The target is a Bro-N domain-containing protein from Enterobacterales.

Target sequence: MAALSIQPISFSFRETHDIRIHLINAEPWFCLKDVCEVLTVDRTSRLLRELDRKGWANCHTSTEGGEQQLVYVNEPNLYRIIFRSNKPEAKQFQNWVFDDVLPTIK

Starting binder sequence: SENRELSELAFNAVKAAKKGKIEEARRLKKEALDKSSSPELLKRLLKIVEANEQDAKDEGDEEEYKILKALSSDILERYLAAQ

Co-folded model of the target and the binder:
Amino acid sequence: MAALSIQPISFSFRETHDIRIHLINAEPWFCLKDVCEVLTVDRTSRLLRELDRKGWANCHTSTEGGEQQLVYVNEPNLYRIIFRSNKPEAKQFQNWVFDDVLPTIK
Amino acid sequence: SENRELSELAFNAVKAAKKGKIEEARRLKKEALDKSSSPELLKRLLKIVEANEQDAKDEGDEEEYKILKALSSDILERYLAAQ
Repeated sequence: MAALSIQPISFSFRETHDIRIHLINAEPWFCLKDVCEVLTVDRTSRLLRELDRKGWANCHTSTEGGEQQLVYVNEPNLYRIIFRSNKPEAKQFQNWVFDDVLPTIK
Repeated sequence: SENRELSELAFNAVKAAKKGKIEEARRLKKEALDKSSSPELLKRLLKIVEANEQDAKDEGDEEEYKILKALSSDILERYLAAQ
């Protein structure tokens, strides 16, 4: 199938990071690259091996540089990432998801 | 906000469970449940705890898994009662 490409919704975390989100069956899926920039995670392929395989997928994403396949994670995998982090931003990021993102999406 | 307060309590409860601090984890879970009355908020709390429960099971962290399972069982019971 061709096509593509629904653009993700972007939310701003603390006005320092934009987090791209796709809605799939009314559930949020978070761009892994964007999450990893917030939490300073260097090795995403290692992280993916530790996540639930059913909870991550490549999605076609239209970017300024063209179409790319970017990895998105579902909500359970997002929590795995958050709680494996020792960064102080992890708690603030979860609070933001809970307080700002999820209520907006429903 | 209420959402932020509940998220912070859930975050701290899961962290306590990861450190093997069962009584602290239970206290924080109880505080979150005492402050939550909405099925939607209970479901969100459950998702946070269940994700970590499954992660602990996948990693073979038996002590963490047992603590988190006890927390998620209590939250689920409360969620079902609130339906």

Every structure and outcome described here is a prediction, with no binding measurements behind it.

## Round 1

Once p.Asn52Gln and p.Asp55Asn are introduced into the binder's third helix, the predicted interaction weakens. Gln52 still rests against target Phe83 and adds a hydrogen bond to the backbone of target Tyr79. However, Asp55 formed salt bridges with target Arg80 and Arg84, whereas neutral Asn55 only hydrogen-bonds to Arg84. The lost charge pairing may outweigh the gain. The starting design remains the incumbent, the best so far.

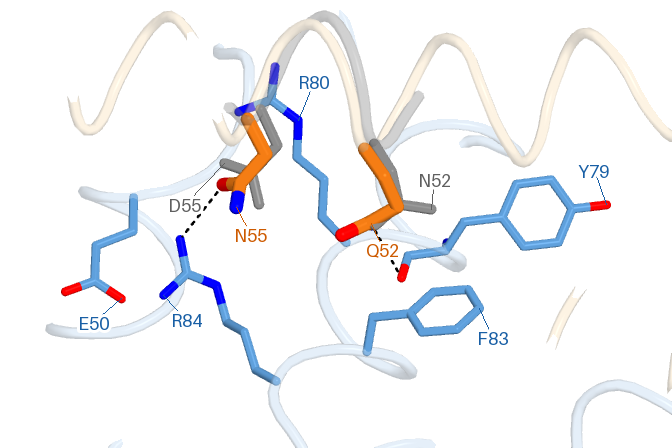
Substitutions p.Asp55Asn and p.Asn52Gln near target Tyr79, Arg80, Phe83 and Arg84, with old side chains gray, new ones orange and target residues blue. In every panel, a dashed line is a polar contact in that particular model; the text follows the consensus of the predictions, so the two can differ.

## Round 2

Here is the call for p.Glu8Tyr with p.Phe11Tyr: predicted binding is sharply down. In the incumbent's first helix, Glu8 lies against target Lys91, while Phe11 nestles among target Ile82, Phe83, Ala90, Lys91 and Gln94. The variant has no reliable pose. An added hydroxyl could be hard to bury in that largely nonpolar site, though Tyr8 may also contribute.

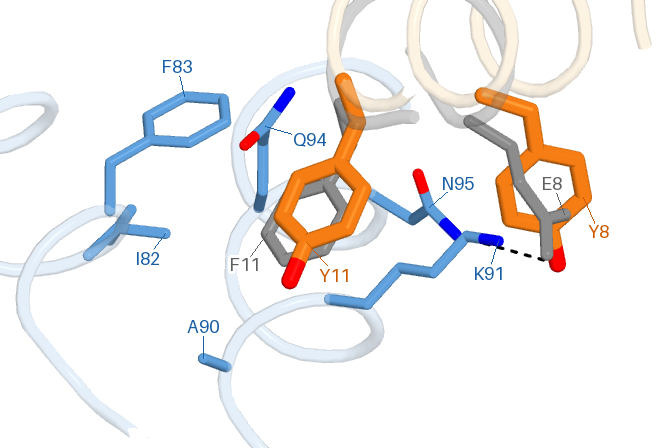
Substitutions p.Phe11Tyr and p.Glu8Tyr near target Ile82, Phe83, Ala90, Lys91 and Gln94.

## Round 3

With p.Asn12Asp and p.Ala13Ser, predicted binding improves. Asn12, in the binder's first helix, hydrogen-bonded to target Lys91; the similarly sized but negative Asp12 forms a salt bridge with it. Position 13 makes no consistent target contact either way, and binder Leu41 now meets target Phe98. The charge pair is the likeliest explanation, although it is not tested alone. Both substitutions enter the new incumbent.

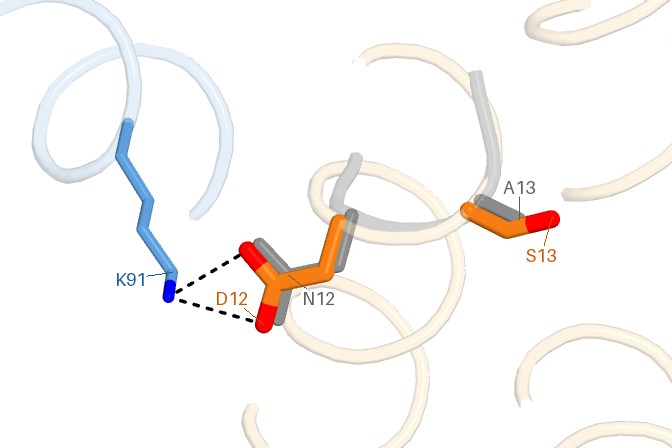
Substitutions p.Asn12Asp and p.Ala13Ser with target Lys91.

## Round 4

With p.Glu8Asp and p.Asp55Ser, the computed affinity falls steeply. Asp8 preserves the incumbent's contact with target Lys91 and hydrogen bond to target Asn95. Ser55 still touches target Arg80, but the salt bridges to Arg80 and Arg84 disappear, as does binder Leu41's contact with target Phe98. As in round 1, removing the charge at position 55 looks costly.

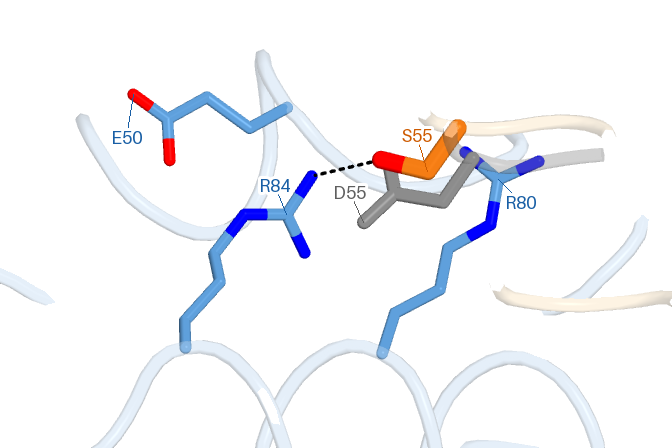
Substitution p.Asp55Ser near target Arg80 and Arg84.

## Round 5

According to the prediction, the variant carrying p.Leu6Asn and p.Ser7Asp binds far worse than the incumbent. Binder Leu6 lay against target Phe98, while Ser7 hydrogen-bonded to target Gln94 and Asn95. No dependable pose emerges. Asparagine offers the aromatic ring less nonpolar surface, and aspartate may be too large or too charged for serine's close fit.

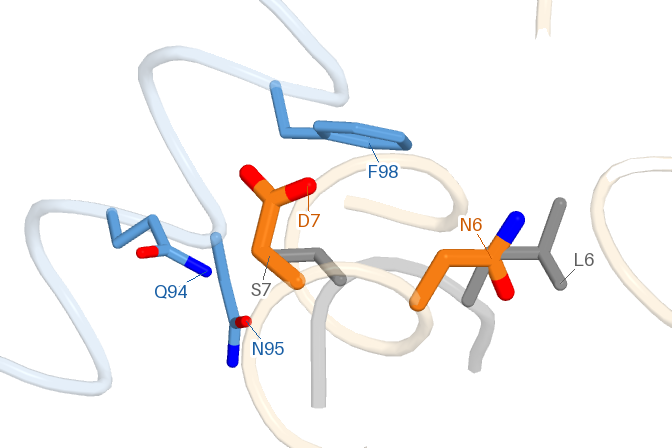
Substitutions p.Ser7Asp and p.Leu6Asn laid onto the earlier pose, near target Gln94, Asn95 and Phe98.

## Round 6

As for p.Glu8Arg with p.Lys47Phe, the binder is predicted to end up binding much worse. Lys47, in its third helix, paired with target Glu27 and Glu75, which phenylalanine cannot do. Arg8 would also bring positive charge toward target Lys91. Either could matter, but the variant's placement is too uncertain to tell.

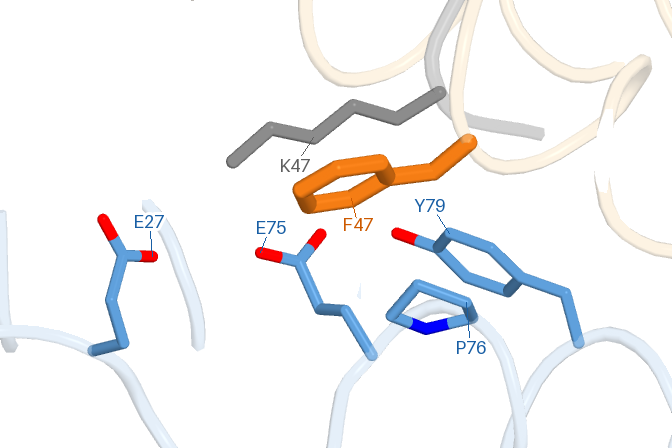
Substitution p.Lys47Phe near target Glu27, Glu75, Pro76 and Tyr79.

## Round 7

Once p.Asn3Lys and p.Lys15Tyr are introduced, the modelled interaction weakens greatly. Binder Asn3 sat against target Phe98 and Asp99, and binder Lys15 hydrogen-bonded to the backbone of target Phe83 and Ser85. The variant finds no convincing pose. A rigid tyrosine may be unable to reach those backbone groups as a flexible lysine does, though Lys3 could share the cost.

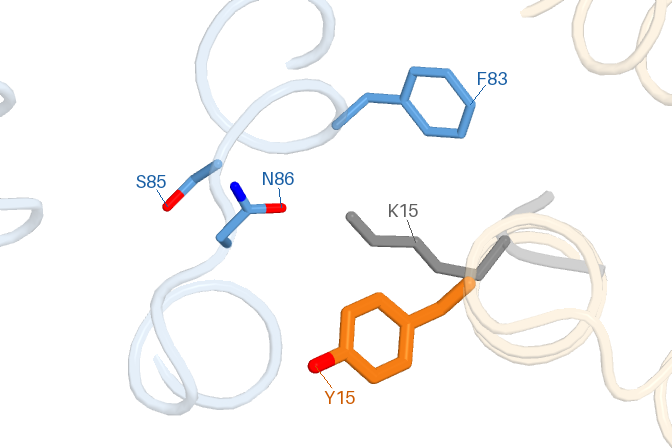
Substitution p.Lys15Tyr near target Phe83, Ser85 and Asn86.

## Round 8

Here is the call for p.Val14Tyr with p.Asp55Trp: computed binding is far down. Binder Tyr14 keeps valine's contact with target Phe83 and adds a hydrogen bond to target Arg84. Trp55 gives up the salt bridges and reaches target Glu50, Leu51 and Asp52. The binder shifts, and its Ser1 and Asn3 lose their hold on the target. The larger side chains seem to gain contacts at the expense of the overall fit.

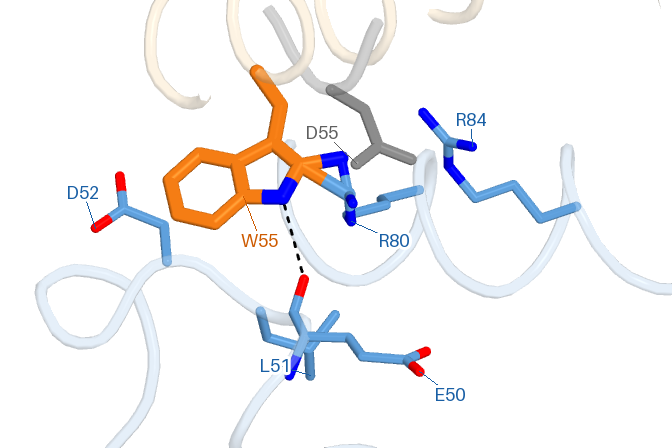
Substitution p.Asp55Trp near target Glu50, Leu51, Asp52, Arg80 and Arg84.

## Round 9

With p.Arg44Lys and p.Ala51Gln, predicted binding weakens severely. In the binder's third helix, Arg44 hydrogen-bonded to the backbone of target Phe98 and lay along Phe98, Leu102 and Pro103. Binder Ala51 fitted against target Pro76 and Tyr79. The pose becomes unreliable. Lysine keeps the charge but lacks arginine's broad, flat tip, and glutamine may crowd a space suited to a methyl group.

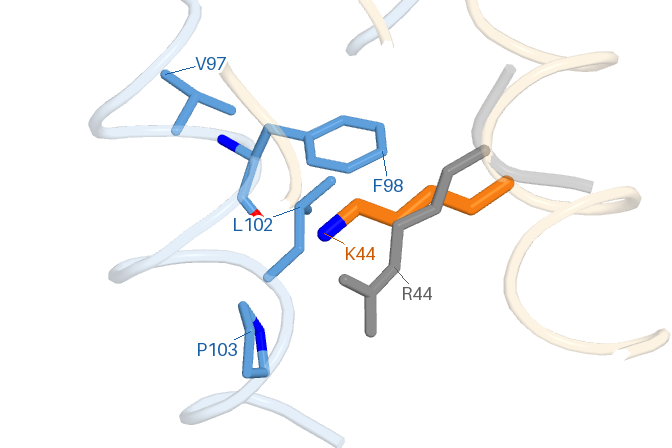
Substitution p.Arg44Lys laid onto the earlier pose, near target Phe98, Leu102 and Pro103.

## Round 10

With p.Phe11Lys and p.Val14Ala, the expected affinity drops sharply. Both original binder residues touched target Phe83, and the variant cannot be placed with confidence. Lysine would put a charge into the ring's mostly nonpolar site, beside target Lys91, while alanine would cover less of Phe83. Together they probably undo this hydrophobic patch.

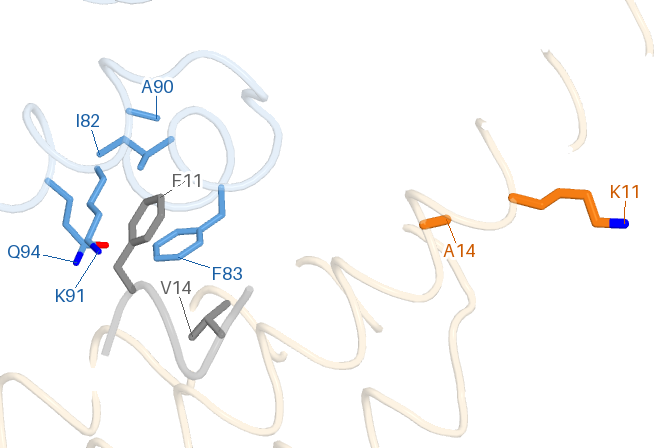
Substitutions p.Phe11Lys and p.Val14Ala laid onto the earlier pose, near target Ile82, Phe83, Ala90 and Lys91.

## Round 11

According to the prediction, the variant with p.Lys43Arg and p.Lys47Ile binds better than the incumbent. In the binder's third helix, Lys43 had no steady partner, whereas Arg43 forms a salt bridge with target Glu27. Ile47 trades lysine's salt bridges for packing against target Glu75, Pro76 and Tyr79, and binder Arg44 now also pairs with Glu27. The arginines appear to take over the charge pairing while isoleucine adds nonpolar contact, so the lost salt bridges alone may not explain round 6. Both substitutions are carried forward.

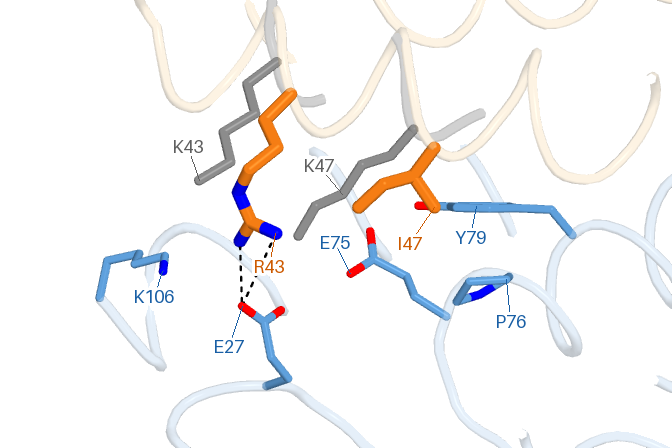
Substitutions p.Lys47Ile and p.Lys43Arg near target Glu27, Glu75, Pro76 and Tyr79.

## Round 12

As for p.Glu8Met with p.Arg44Gln, the binder ends up with far weaker predicted binding. The incumbent's Arg44 pairs with target Glu27 and Glu75 while lying against Phe98 and Leu102, and its Glu8 hydrogen-bonds to target Asn95. No trustworthy pose remains. Glutamine cannot form the salt bridges and methionine is a poor hydrogen-bond partner, so either loss could count.

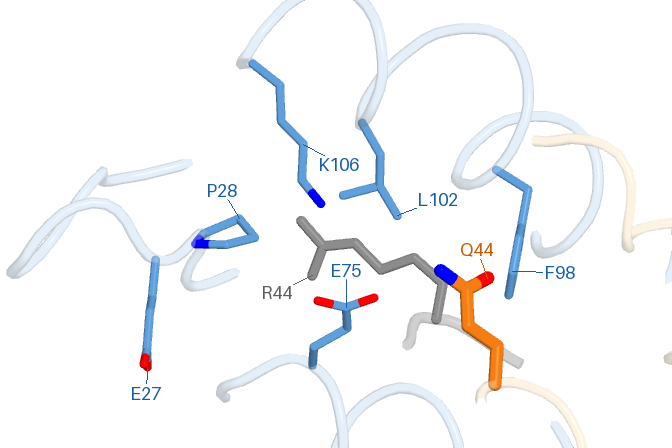
Substitution p.Arg44Gln near target Glu27, Glu75, Phe98 and Leu102.

## Round 13

Once p.Phe11Leu and p.Asp55Glu are introduced, the predicted interaction weakens drastically. Both preserve the original chemical character, yet the binder has no clear pose. Leucine may underfill the site beside target Ile82 and Phe83, and the longer glutamate may align poorly with target Arg80 and Arg84. Shape and reach seem to matter for at least one of these positions.

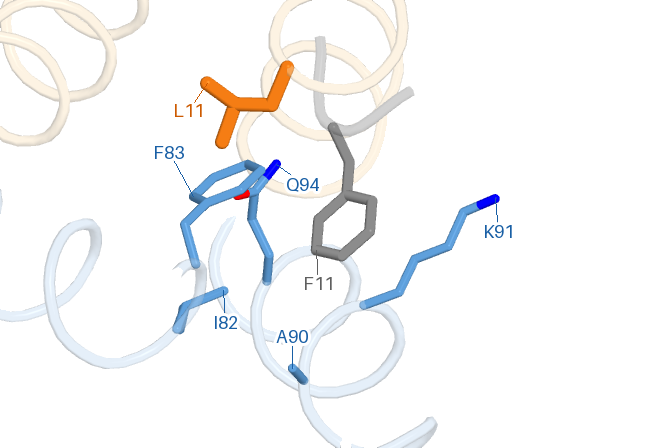
Substitution p.Phe11Leu laid onto the earlier pose, near target Ile82, Phe83, Ala90, Lys91 and Gln94.

## Round 14

Here is the call for p.Glu8Arg with p.Gln54His: modelled binding is heavily down. Binder Gln54, in the third helix, only grazed target Arg80, so suspicion falls more on position 8, where arginine would face the like-charged target Lys91. This echoes round 6, but the pose is again uncertain and the substitution again has a partner.

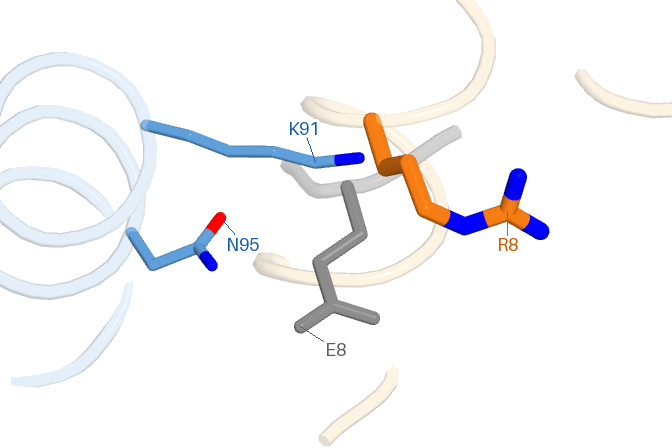
Substitution p.Glu8Arg near target Lys91 and Asn95.

## Round 15

With p.Asn3Phe and p.Glu59Asp, predicted binding weakens greatly. Binder Asn3 now hydrogen-bonds to the backbone of target Phe98, which a phenylalanine side chain cannot do. Binder Glu59, in the third helix, pairs with target Arg84, and aspartate has less reach. Without a credible pose, the two effects cannot be separated.

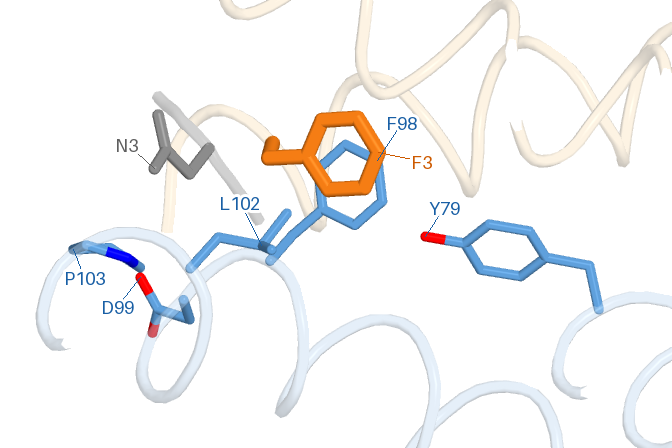
Substitution p.Asn3Phe laid onto the earlier pose, near target Phe98, Asp99 and Leu102.

## Round 16

With p.Arg4Tyr and p.Arg43His, the computed affinity falls a long way. Binder Arg4 lay against target Asn95, and binder Arg43 paired with target Glu27. The variant settles into no reliable arrangement. Histidine, shorter and mostly neutral, probably cannot keep that salt bridge, while tyrosine may fit poorly beside Asn95.

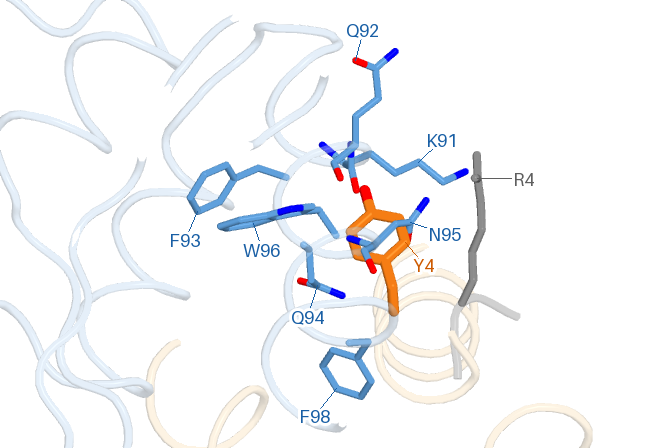
Substitution p.Arg4Tyr laid onto the earlier pose, near target Lys91, Gln94, Asn95 and Phe98.

## Round 17

According to the prediction, the variant with p.Ala10Ser and p.Glu59Arg binds about as well as the incumbent. Ala10, in the binder's first helix, just brushed target Gln94, and Ser10 hydrogen-bonds to it. Arg59 replaces the salt bridge to target Arg84 with a nearby like charge. The effects may cancel, or both may be small, which would point toward Phe3 as the problem in round 15. The incumbent stays.

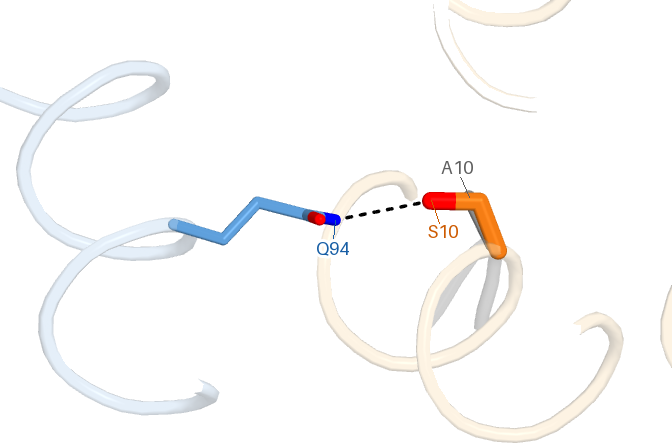
Substitution p.Ala10Ser with target Gln94.

## Round 18

As for p.Arg43Leu with p.Gln54Phe, the binder is expected to end up binding far worse. Leucine cannot pair with target Glu27, and phenylalanine adds bulk where binder Gln54 scarcely reached target Arg80. The pose is unresolved. Earlier designs docked without a salt bridge from position 43, so its loss may be only part of the explanation.

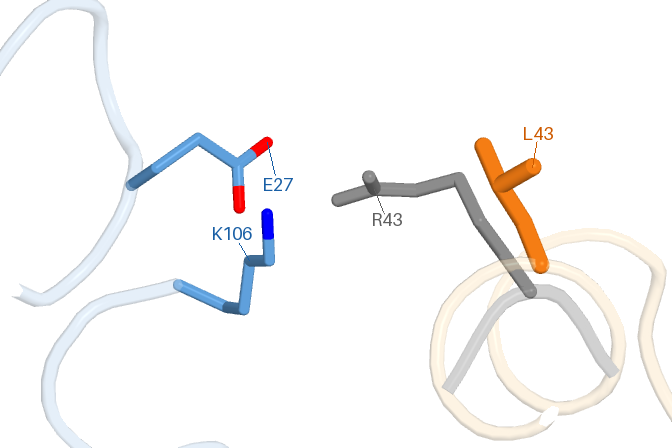
Substitution p.Arg43Leu laid onto the earlier pose, near target Glu27 and Lys106.

## What this target wants from a binder

The best design comes from round 11 and carries p.Asn12Asp, p.Ala13Ser, p.Lys43Arg and p.Lys47Ile. It is predicted to bind far better than the starting design, with a confidently modelled interface.

Final binder sequence: SENRELSELAFDSVKAAKKGKIEEARRLKKEALDKSSSPELLRRLLIIVEANEQDAKDEGDEEEYKILKALSSDILERYLAAQ

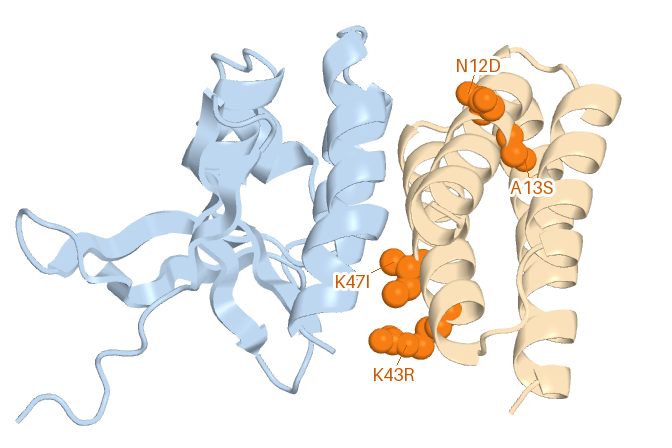
The whole final complex, with the target pale blue, the binder pale orange and side chains that differ from the start as orange spheres.

The predictions favor a close nonpolar fit from the binder's first and third helices. Binder Phe11, Val14 and Ile48 cover target Phe83, with Ile48 also reaching Tyr79 and Phe98. Binder Ile47 and the small Ala51 meet target Pro76. Compact polar groups at binder Asn3 and Ser7 supply hydrogen bonds along the target helix bearing Gln94, Asn95 and Phe98, and binder Lys15 reaches the backbone of target Ser85.

Around this core, they favor complementary charges: binder Asp12, with Glu8 nearby, at target Lys91; binder Asp55 at target Arg80 and Arg84; and binder Arg43 and Arg44 at the acidic patch of target Glu27 and Glu75. Binder Glu59 appears more negotiable.

The predictions disfavor replacing binder Glu8, Phe11, Arg44 or Asp55, even with similar residues, and adding bulk where the fit is already close. Because every substitution comes with a partner, these preferences for individual positions remain inferences.